# Substitutions in an antibody Fv against an IDEAL domain-containing protein

The target was an IDEAL domain-containing protein, or possibly a single domain of it. The antibody's site was largely helical, mixing leucines and a tyrosine with acidic side chains that continued into an adjoining loop.

Target sequence: MIYEKACNVTMDQVIAALKRKDAEERIPVLRYELDYELATLYDALLEEDKAQIKRSKERLKKLRREMLLLEV

Starting Fv: VH: QVQLVQSGAEVKKPGASVKVSCKASGYTFTSVHIHWVRQAPGQGLEWMGMINPKKGRTKYHQNFKDRVTMTRDTSISTAYMELSRLRSDDTAVYYCARRNAGFKSLGAWLYWGQGTTVTVSS VL: DIVMSQSPSSLSASVGDRVTITCKSSQSLYLSFFRLNMLAWYQQKPGKSPKLLIYWASSRESGVPDRFSGSGSGTDFTLTISSLQPEDFATYYCQQYLGLATFGQGTKLEIK

All structures and changes in binding described here were computed, and none was measured at the bench. Antibody residues carry H: or L: for the heavy or light chain, target residues have no prefix, and numbering runs sequentially along each chain.

In the starting model, CDR-H3 and CDR-L1 lay against the helix around L38 and Y42, while CDR-H1 and CDR-H2 faced the acidic stretch from D43 to D49. Each round was built on, and compared with, the best design so far, called the parent.

## 1. H:K55T and H:G102F

H:K55 in CDR-H2 formed a salt bridge with D49, and H:G102 in CDR-H3 grazed D35 and A39. With both replaced, predicted affinity was essentially unchanged, and the parent stayed. The threonine made no lasting contact, whereas the phenylalanine lay against Y32 and D35. New packing may have offset the lost charge pair, or neither may have mattered much.

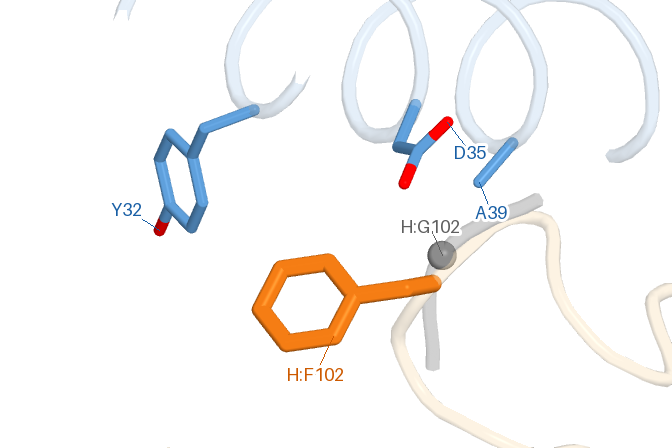
H:G102F beside Y32, D35 and A39, with the old residue in gray, the new one in orange and target residues in blue. Here and below, any dashes link polar atoms that lie close in one sampled model; the description keeps to bonds found in a majority of the models.

## 2. H:R99W

H:R99 in CDR-H3 rested on Y42 and paired with the carboxylate of D43. The tryptophan variant underperformed in silico and was dropped. It could not be placed reliably on the target, so its contacts were unknown. A rigid, neutral indole cannot make the salt bridge and may also have fitted poorly.

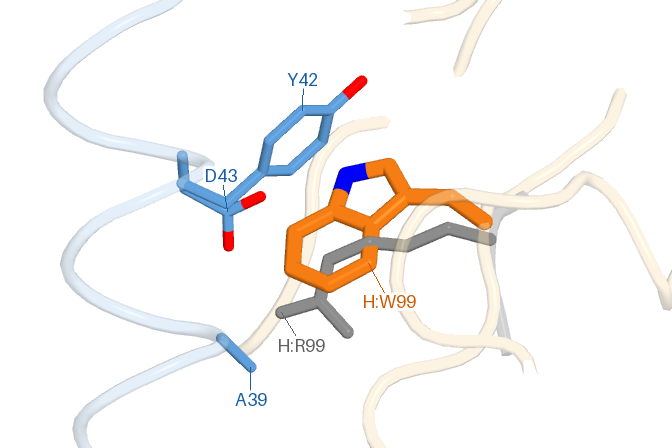
H:R99W superimposed on the parent's pose, with A39, Y42 and D43.

## 3. H:H33Y, H:R99Y and H:G107N

H:H33 in CDR-H1 touched D43 and hydrogen-bonded to E47, H:R99 spanned Y42 and D43, and H:G107 in CDR-H3 brushed Y42. Predicted affinity decreased sharply, and the variant was discarded. No dependable binding geometry emerged. Given round 2, losing the arginine probably contributed, although added bulk at the other positions could have compounded it.

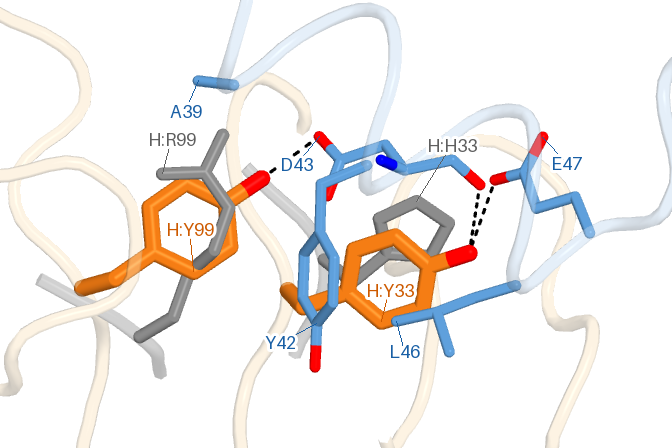
H:H33Y and H:R99Y with A39, Y42, D43, L46 and E47.

## 4. L:F34Y

L:F34 in CDR-L1 sat among L38, L41 and Y42. With a hydroxyl added to its ring, the modelled interface improved, and this variant became the parent. The tyrosine still packed against L38 and L41 and now hydrogen-bonded to the backbone of L38 and Y42. The likely benefit was a directional anchor on the helix, gained while most of the aromatic packing survived.

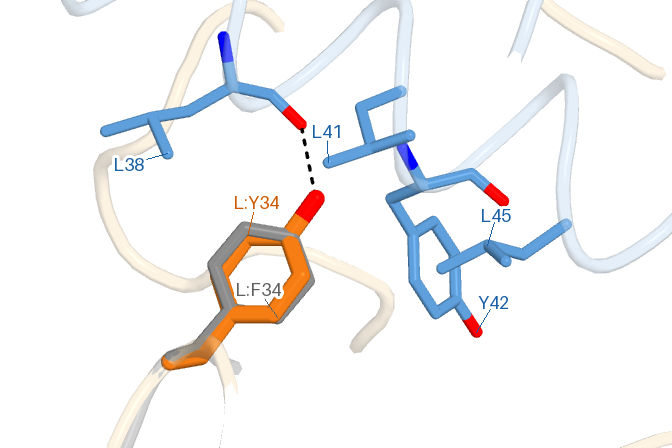
L:F34Y among L38, L41, Y42 and L45.

## 5. H:N52H and L:M38W

H:N52 in CDR-H2 hydrogen-bonded to E47, and L:M38 in CDR-L1 leaned on Y42. The variant came out level with the parent in silico and was not kept. The histidine only skimmed D43 and E47, while the tryptophan maintained contact with Y42. Elsewhere, H:L106 reached L38, and H:R57 lost a salt bridge to D49. Extra packing may have balanced the weaker polar contacts.

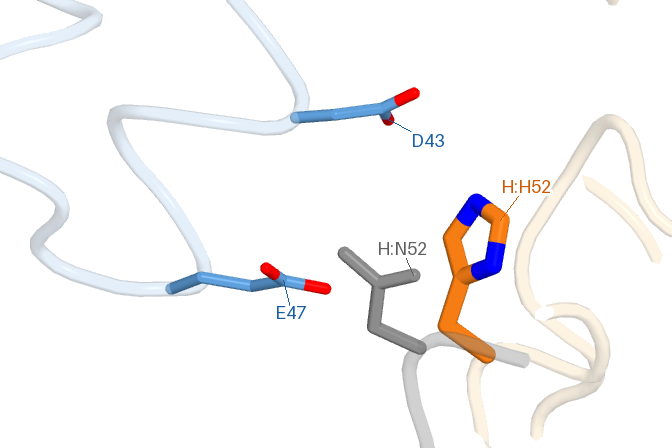
H:N52H near D43 and E47.

## 6. H:M50Y and L:Y34F

H:M50 in CDR-H2 lay against L46, and L:Y34 held the target backbone through its hydroxyl. The modelled interface deteriorated, so the parent stood. H:Y50 touched L46 and E47, but the restored L:F34 offered packing alone, and the salt bridges from H:R57 to D49 and H:K59 to E48 disappeared. Undoing round 4 probably explained at least part of the decline.

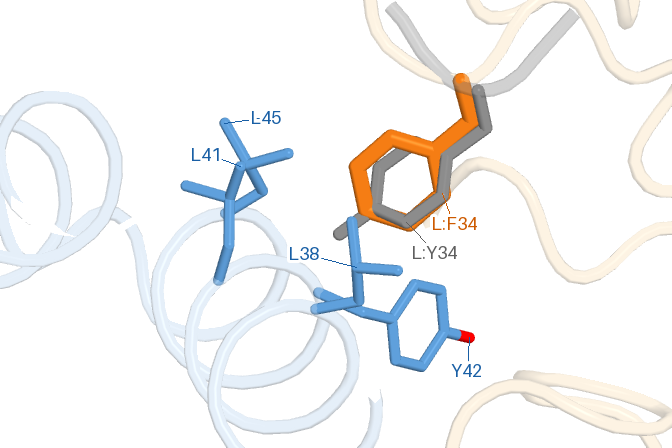
L:Y34F with L38, L41, Y42 and L45.

## 7. H:M50F and H:K59Q

Within CDR-H2, H:M50 contacted L46, while H:K59 ran along E47 and paired with E48. Replacing them left predicted affinity about where it was, and neither substitution was adopted. The phenylalanine covered L46 and E47, the glutamine scarcely reached them, and H:H33 picked up L46. Either the E48 salt bridge was worth little, as is common for exposed ion pairs, or the added packing compensated.

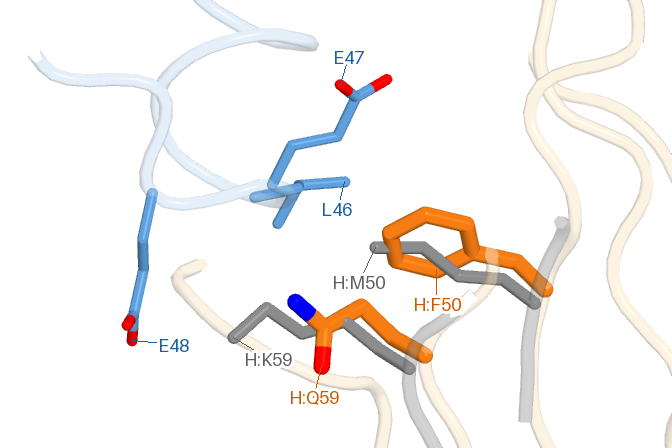
H:K59Q and H:M50F beside L46, E47 and E48.

## 8. H:N52R, H:G107D and L:Y34L

In the parent, H:N52 hydrogen-bonded to E47, H:G107 lay at the edge of Y42, and L:Y34 joined backbone hydrogen bonding with packing on L38 and L41. This combination underperformed in silico and was set aside. H:R52 formed a salt bridge with E47, but H:D107 found no stable partner and L:L34 kept only L38. The neighbouring L:F33 shifted from K57 and L60 to L38 and Y42. Loss of the tyrosine anchor was again a plausible cause, though an aspartate near this acidic surface may also have hurt.

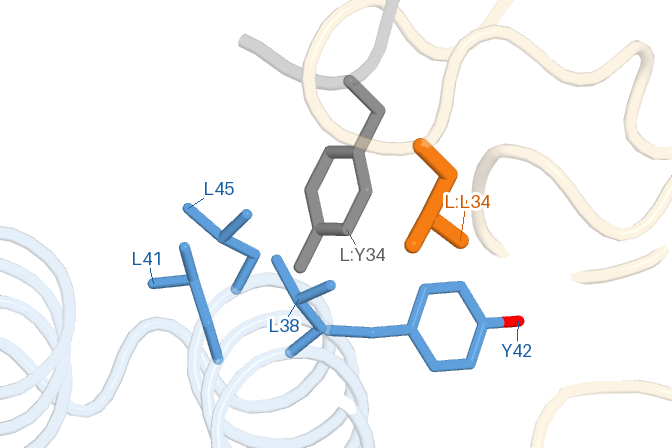
L:Y34L alongside L38, L41, Y42 and L45.

## 9. L:M38V

L:M38, which packed against Y42, was exchanged for a shorter, branched residue. Predicted affinity decreased, and the methionine was retained. Valine made no persistent contact with the target. Since tryptophan had preserved the Y42 contact in round 5 without a net penalty, this position seemed to need reach more than a particular shape.

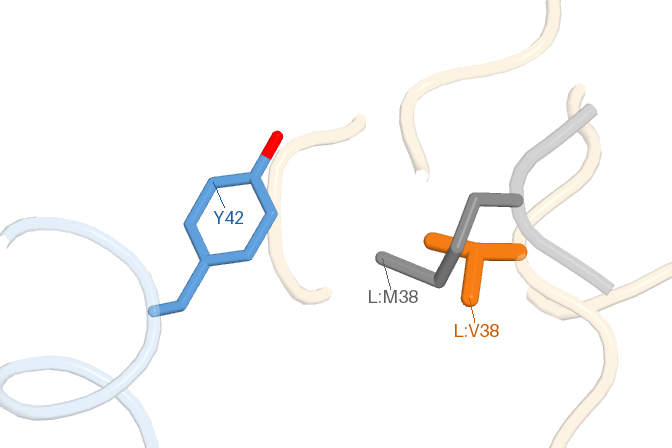
L:M38V next to Y42.

## 10. H:R99F, L:Y97P and L:L100I

H:R99 engaged Y42 and D43. In CDR-L3, the backbone of L:Y97 hydrogen-bonded to Y42, and L:L100 lightly touched L46. The modelled interface deteriorated severely, leaving the parent in place. The variant's placement was too uncertain to read contacts from. Phenylalanine removed the charge facing D43, and proline may have distorted CDR-L3, but their effects could not be separated.

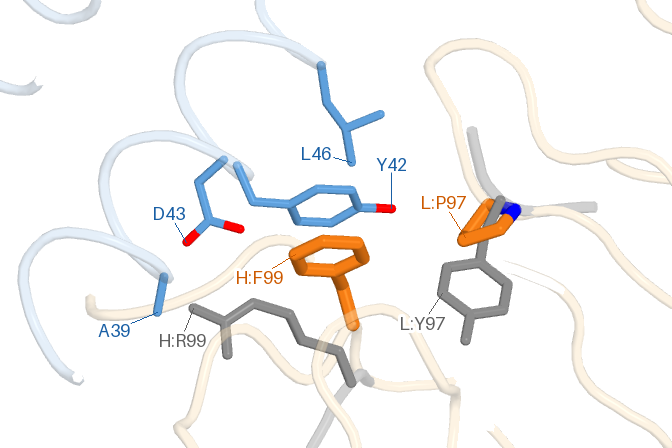
H:R99F and L:Y97P overlaid on the parent's pose, with A39, Y42, D43 and L46.

## 11. H:S31Q, H:F103L and L:L100D

H:S31 in CDR-H1 and L:L100 made glancing contacts with D43 and L46, respectively. H:F103 in CDR-H3 covered D35 and L38, with its backbone hydrogen-bonded to D35. There was no appreciable change in predicted affinity, and the parent remained. H:Q31 stayed marginal, H:L103 kept only packing against D35, and L:D100 disengaged. Meanwhile H:L106 reached L38, and H:K59 traded packing on E47 for a hydrogen bond to the L46 backbone, so other residues may have absorbed the losses.

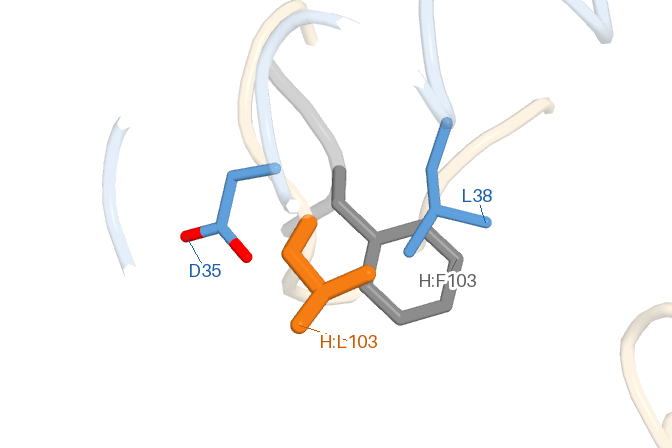
H:F103L with D35 and L38.

## 12. H:F103E and L:L100Q

Polar residues replaced H:F103, over D35 and L38, and L:L100, at the fringe of L46. The variant roughly matched the parent in silico and went no further. The glutamate lay against D35 despite their like charges, the glutamine had no regular partner, and L:F33 gained contact with R64. The contacts did not explain this tolerance, though the target's nearby R31 might have eased the repulsion.

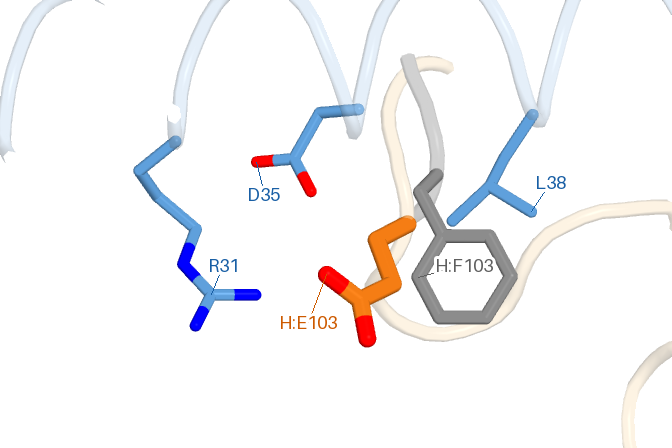
H:F103E near R31, D35 and L38.

## 13. H:F103I and L:Y97T

Here β-branched residues replaced H:F103, which contacted D35 and L38, and L:Y97, which bonded to Y42 through its main chain. Predicted affinity increased, and both substitutions passed into the new parent. Isoleucine kept the packing on D35 and L38 without the backbone hydrogen bond, while threonine preserved the bond to Y42. L:F33 also exchanged K57 for L38. Smaller side chains may have let the loops settle better, but the contacts gave no clear reason, and neither substitution was tested alone.

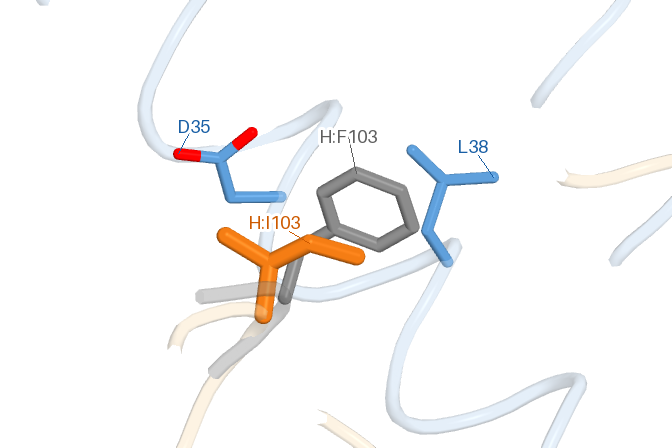
H:F103I beside D35 and L38.

## 14. H:H33L

H:H33 packed against D43 and E47 and hydrogen-bonded to the latter. With leucine there, the modelled interface was neither better nor worse, so the histidine stayed. Leucine gave up the hydrogen bond but touched L46 as well as D43 and E47, apparently an even trade of polar for nonpolar contact.

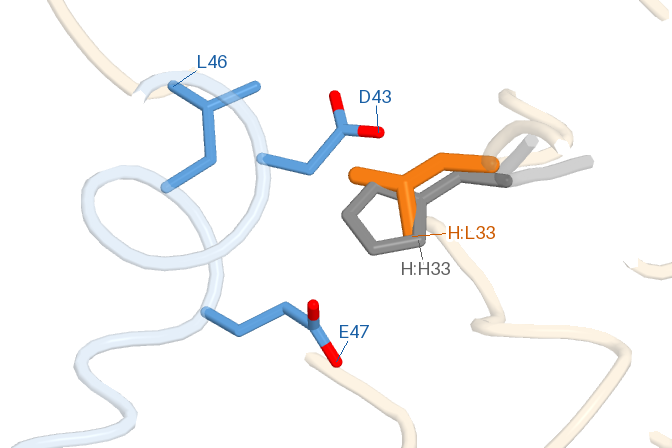
H:H33L with D43, L46 and E47.

## 15. H:N52K, H:R99L and H:G107Q

H:N52 bonded to E47, H:R99 held Y42 and D43, and H:G107 just reached Y42. The variant underperformed in silico by a wide margin and was rejected. Its model offered no trustworthy arrangement of the complex. As with the aromatic replacements of H:R99, the missing arginine was the leading suspect, and a new positive charge in CDR-H2 did not rescue the combination.

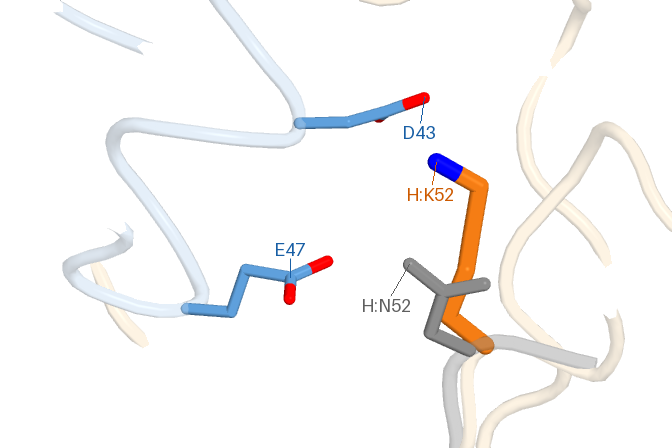
H:N52K placed on the parent's pose, with D43 and E47.

## 16. H:H33L, H:I103Y and L:L31H

H:H33 contacted D43 and E47, H:I103 lay over D35 and L38, and L:L31 in CDR-L1 had no consistent target contact. The variant outperformed the parent in silico, and all three substitutions were kept. H:L33 packed against D43 and E47, L:H31 brushed L45, and H:Y103 regained the backbone hydrogen bond to D35 while still covering D35 and L38. H:R99 now also touched A39 and hydrogen-bonded to its backbone, whereas L:F33 let go of L38. Because H:H33L alone had been neutral, the gain probably involved the other substitutions or the combination, perhaps through better seating of CDR-H3.

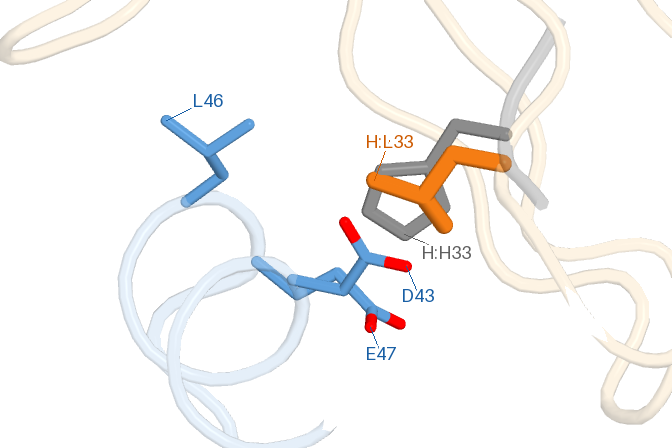
H:H33L alongside D43, L46 and E47.

## The final design and what the predictions favored

The round 16 variant was the best overall, with predicted affinity far above that of the starting Fv, although its interface was modelled with only moderate confidence. It differed from the start by H:H33L, H:F103Y, L:L31H, L:F34Y and L:Y97T.

Final Fv: VH: QVQLVQSGAEVKKPGASVKVSCKASGYTFTSVLIHWVRQAPGQGLEWMGMINPKKGRTKYHQNFKDRVTMTRDTSISTAYMELSRLRSDDTAVYYCARRNAGYKSLGAWLYWGQGTTVTVSS VL: DIVMSQSPSSLSASVGDRVTITCKSSQSLYHSFYRLNMLAWYQQKPGKSPKLLIYWASSRESGVPDRFSGSGSGTDFTLTISSLQPEDFATYYCQQTLGLATFGQGTKLEIK

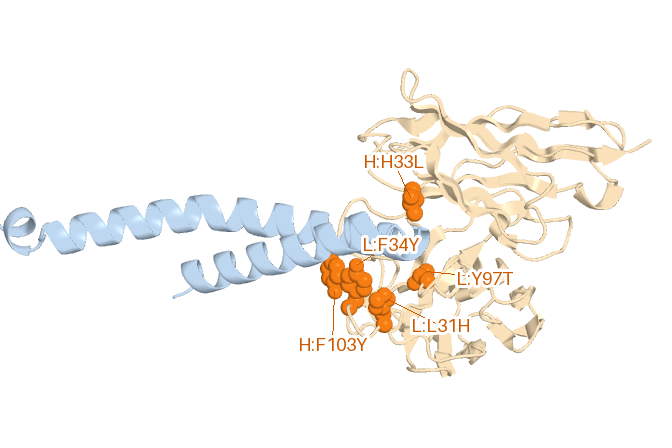
The whole final complex, with the target in pale blue, the Fv in pale orange and side chains that differ from the start as orange spheres.

The predictions favored a binder that surrounded Y42 and answered the neighbouring D43 with a positive charge. The clearest preferences were for arginine at H:99, serving both residues; tyrosine at L:34, packing on L38 while bonding to the helix backbone; and a side chain at L:38 long enough to reach Y42, such as methionine. H:L106, which was never varied, and the backbone of L:T97 completed this core.

The margins were more forgiving. H:103 accepted varied chemistry, though the improved variants with isoleucine or tyrosine there covered both D35 and L38, and H:33 took either histidine or leucine. CDR-H2 met L46 with H:M50 and the acidic E47 to D49 stretch with polar and basic residues, but individual salt bridges there could be lost without net cost when other packing was gained.

The predictions argued against replacing H:R99 with an aromatic or aliphatic residue, giving up the hydroxyl of L:Y34, or shortening L:M38 to valine. Proline at L:97 and larger residues at H:G107 also warranted caution, although they appeared only alongside other suspect substitutions.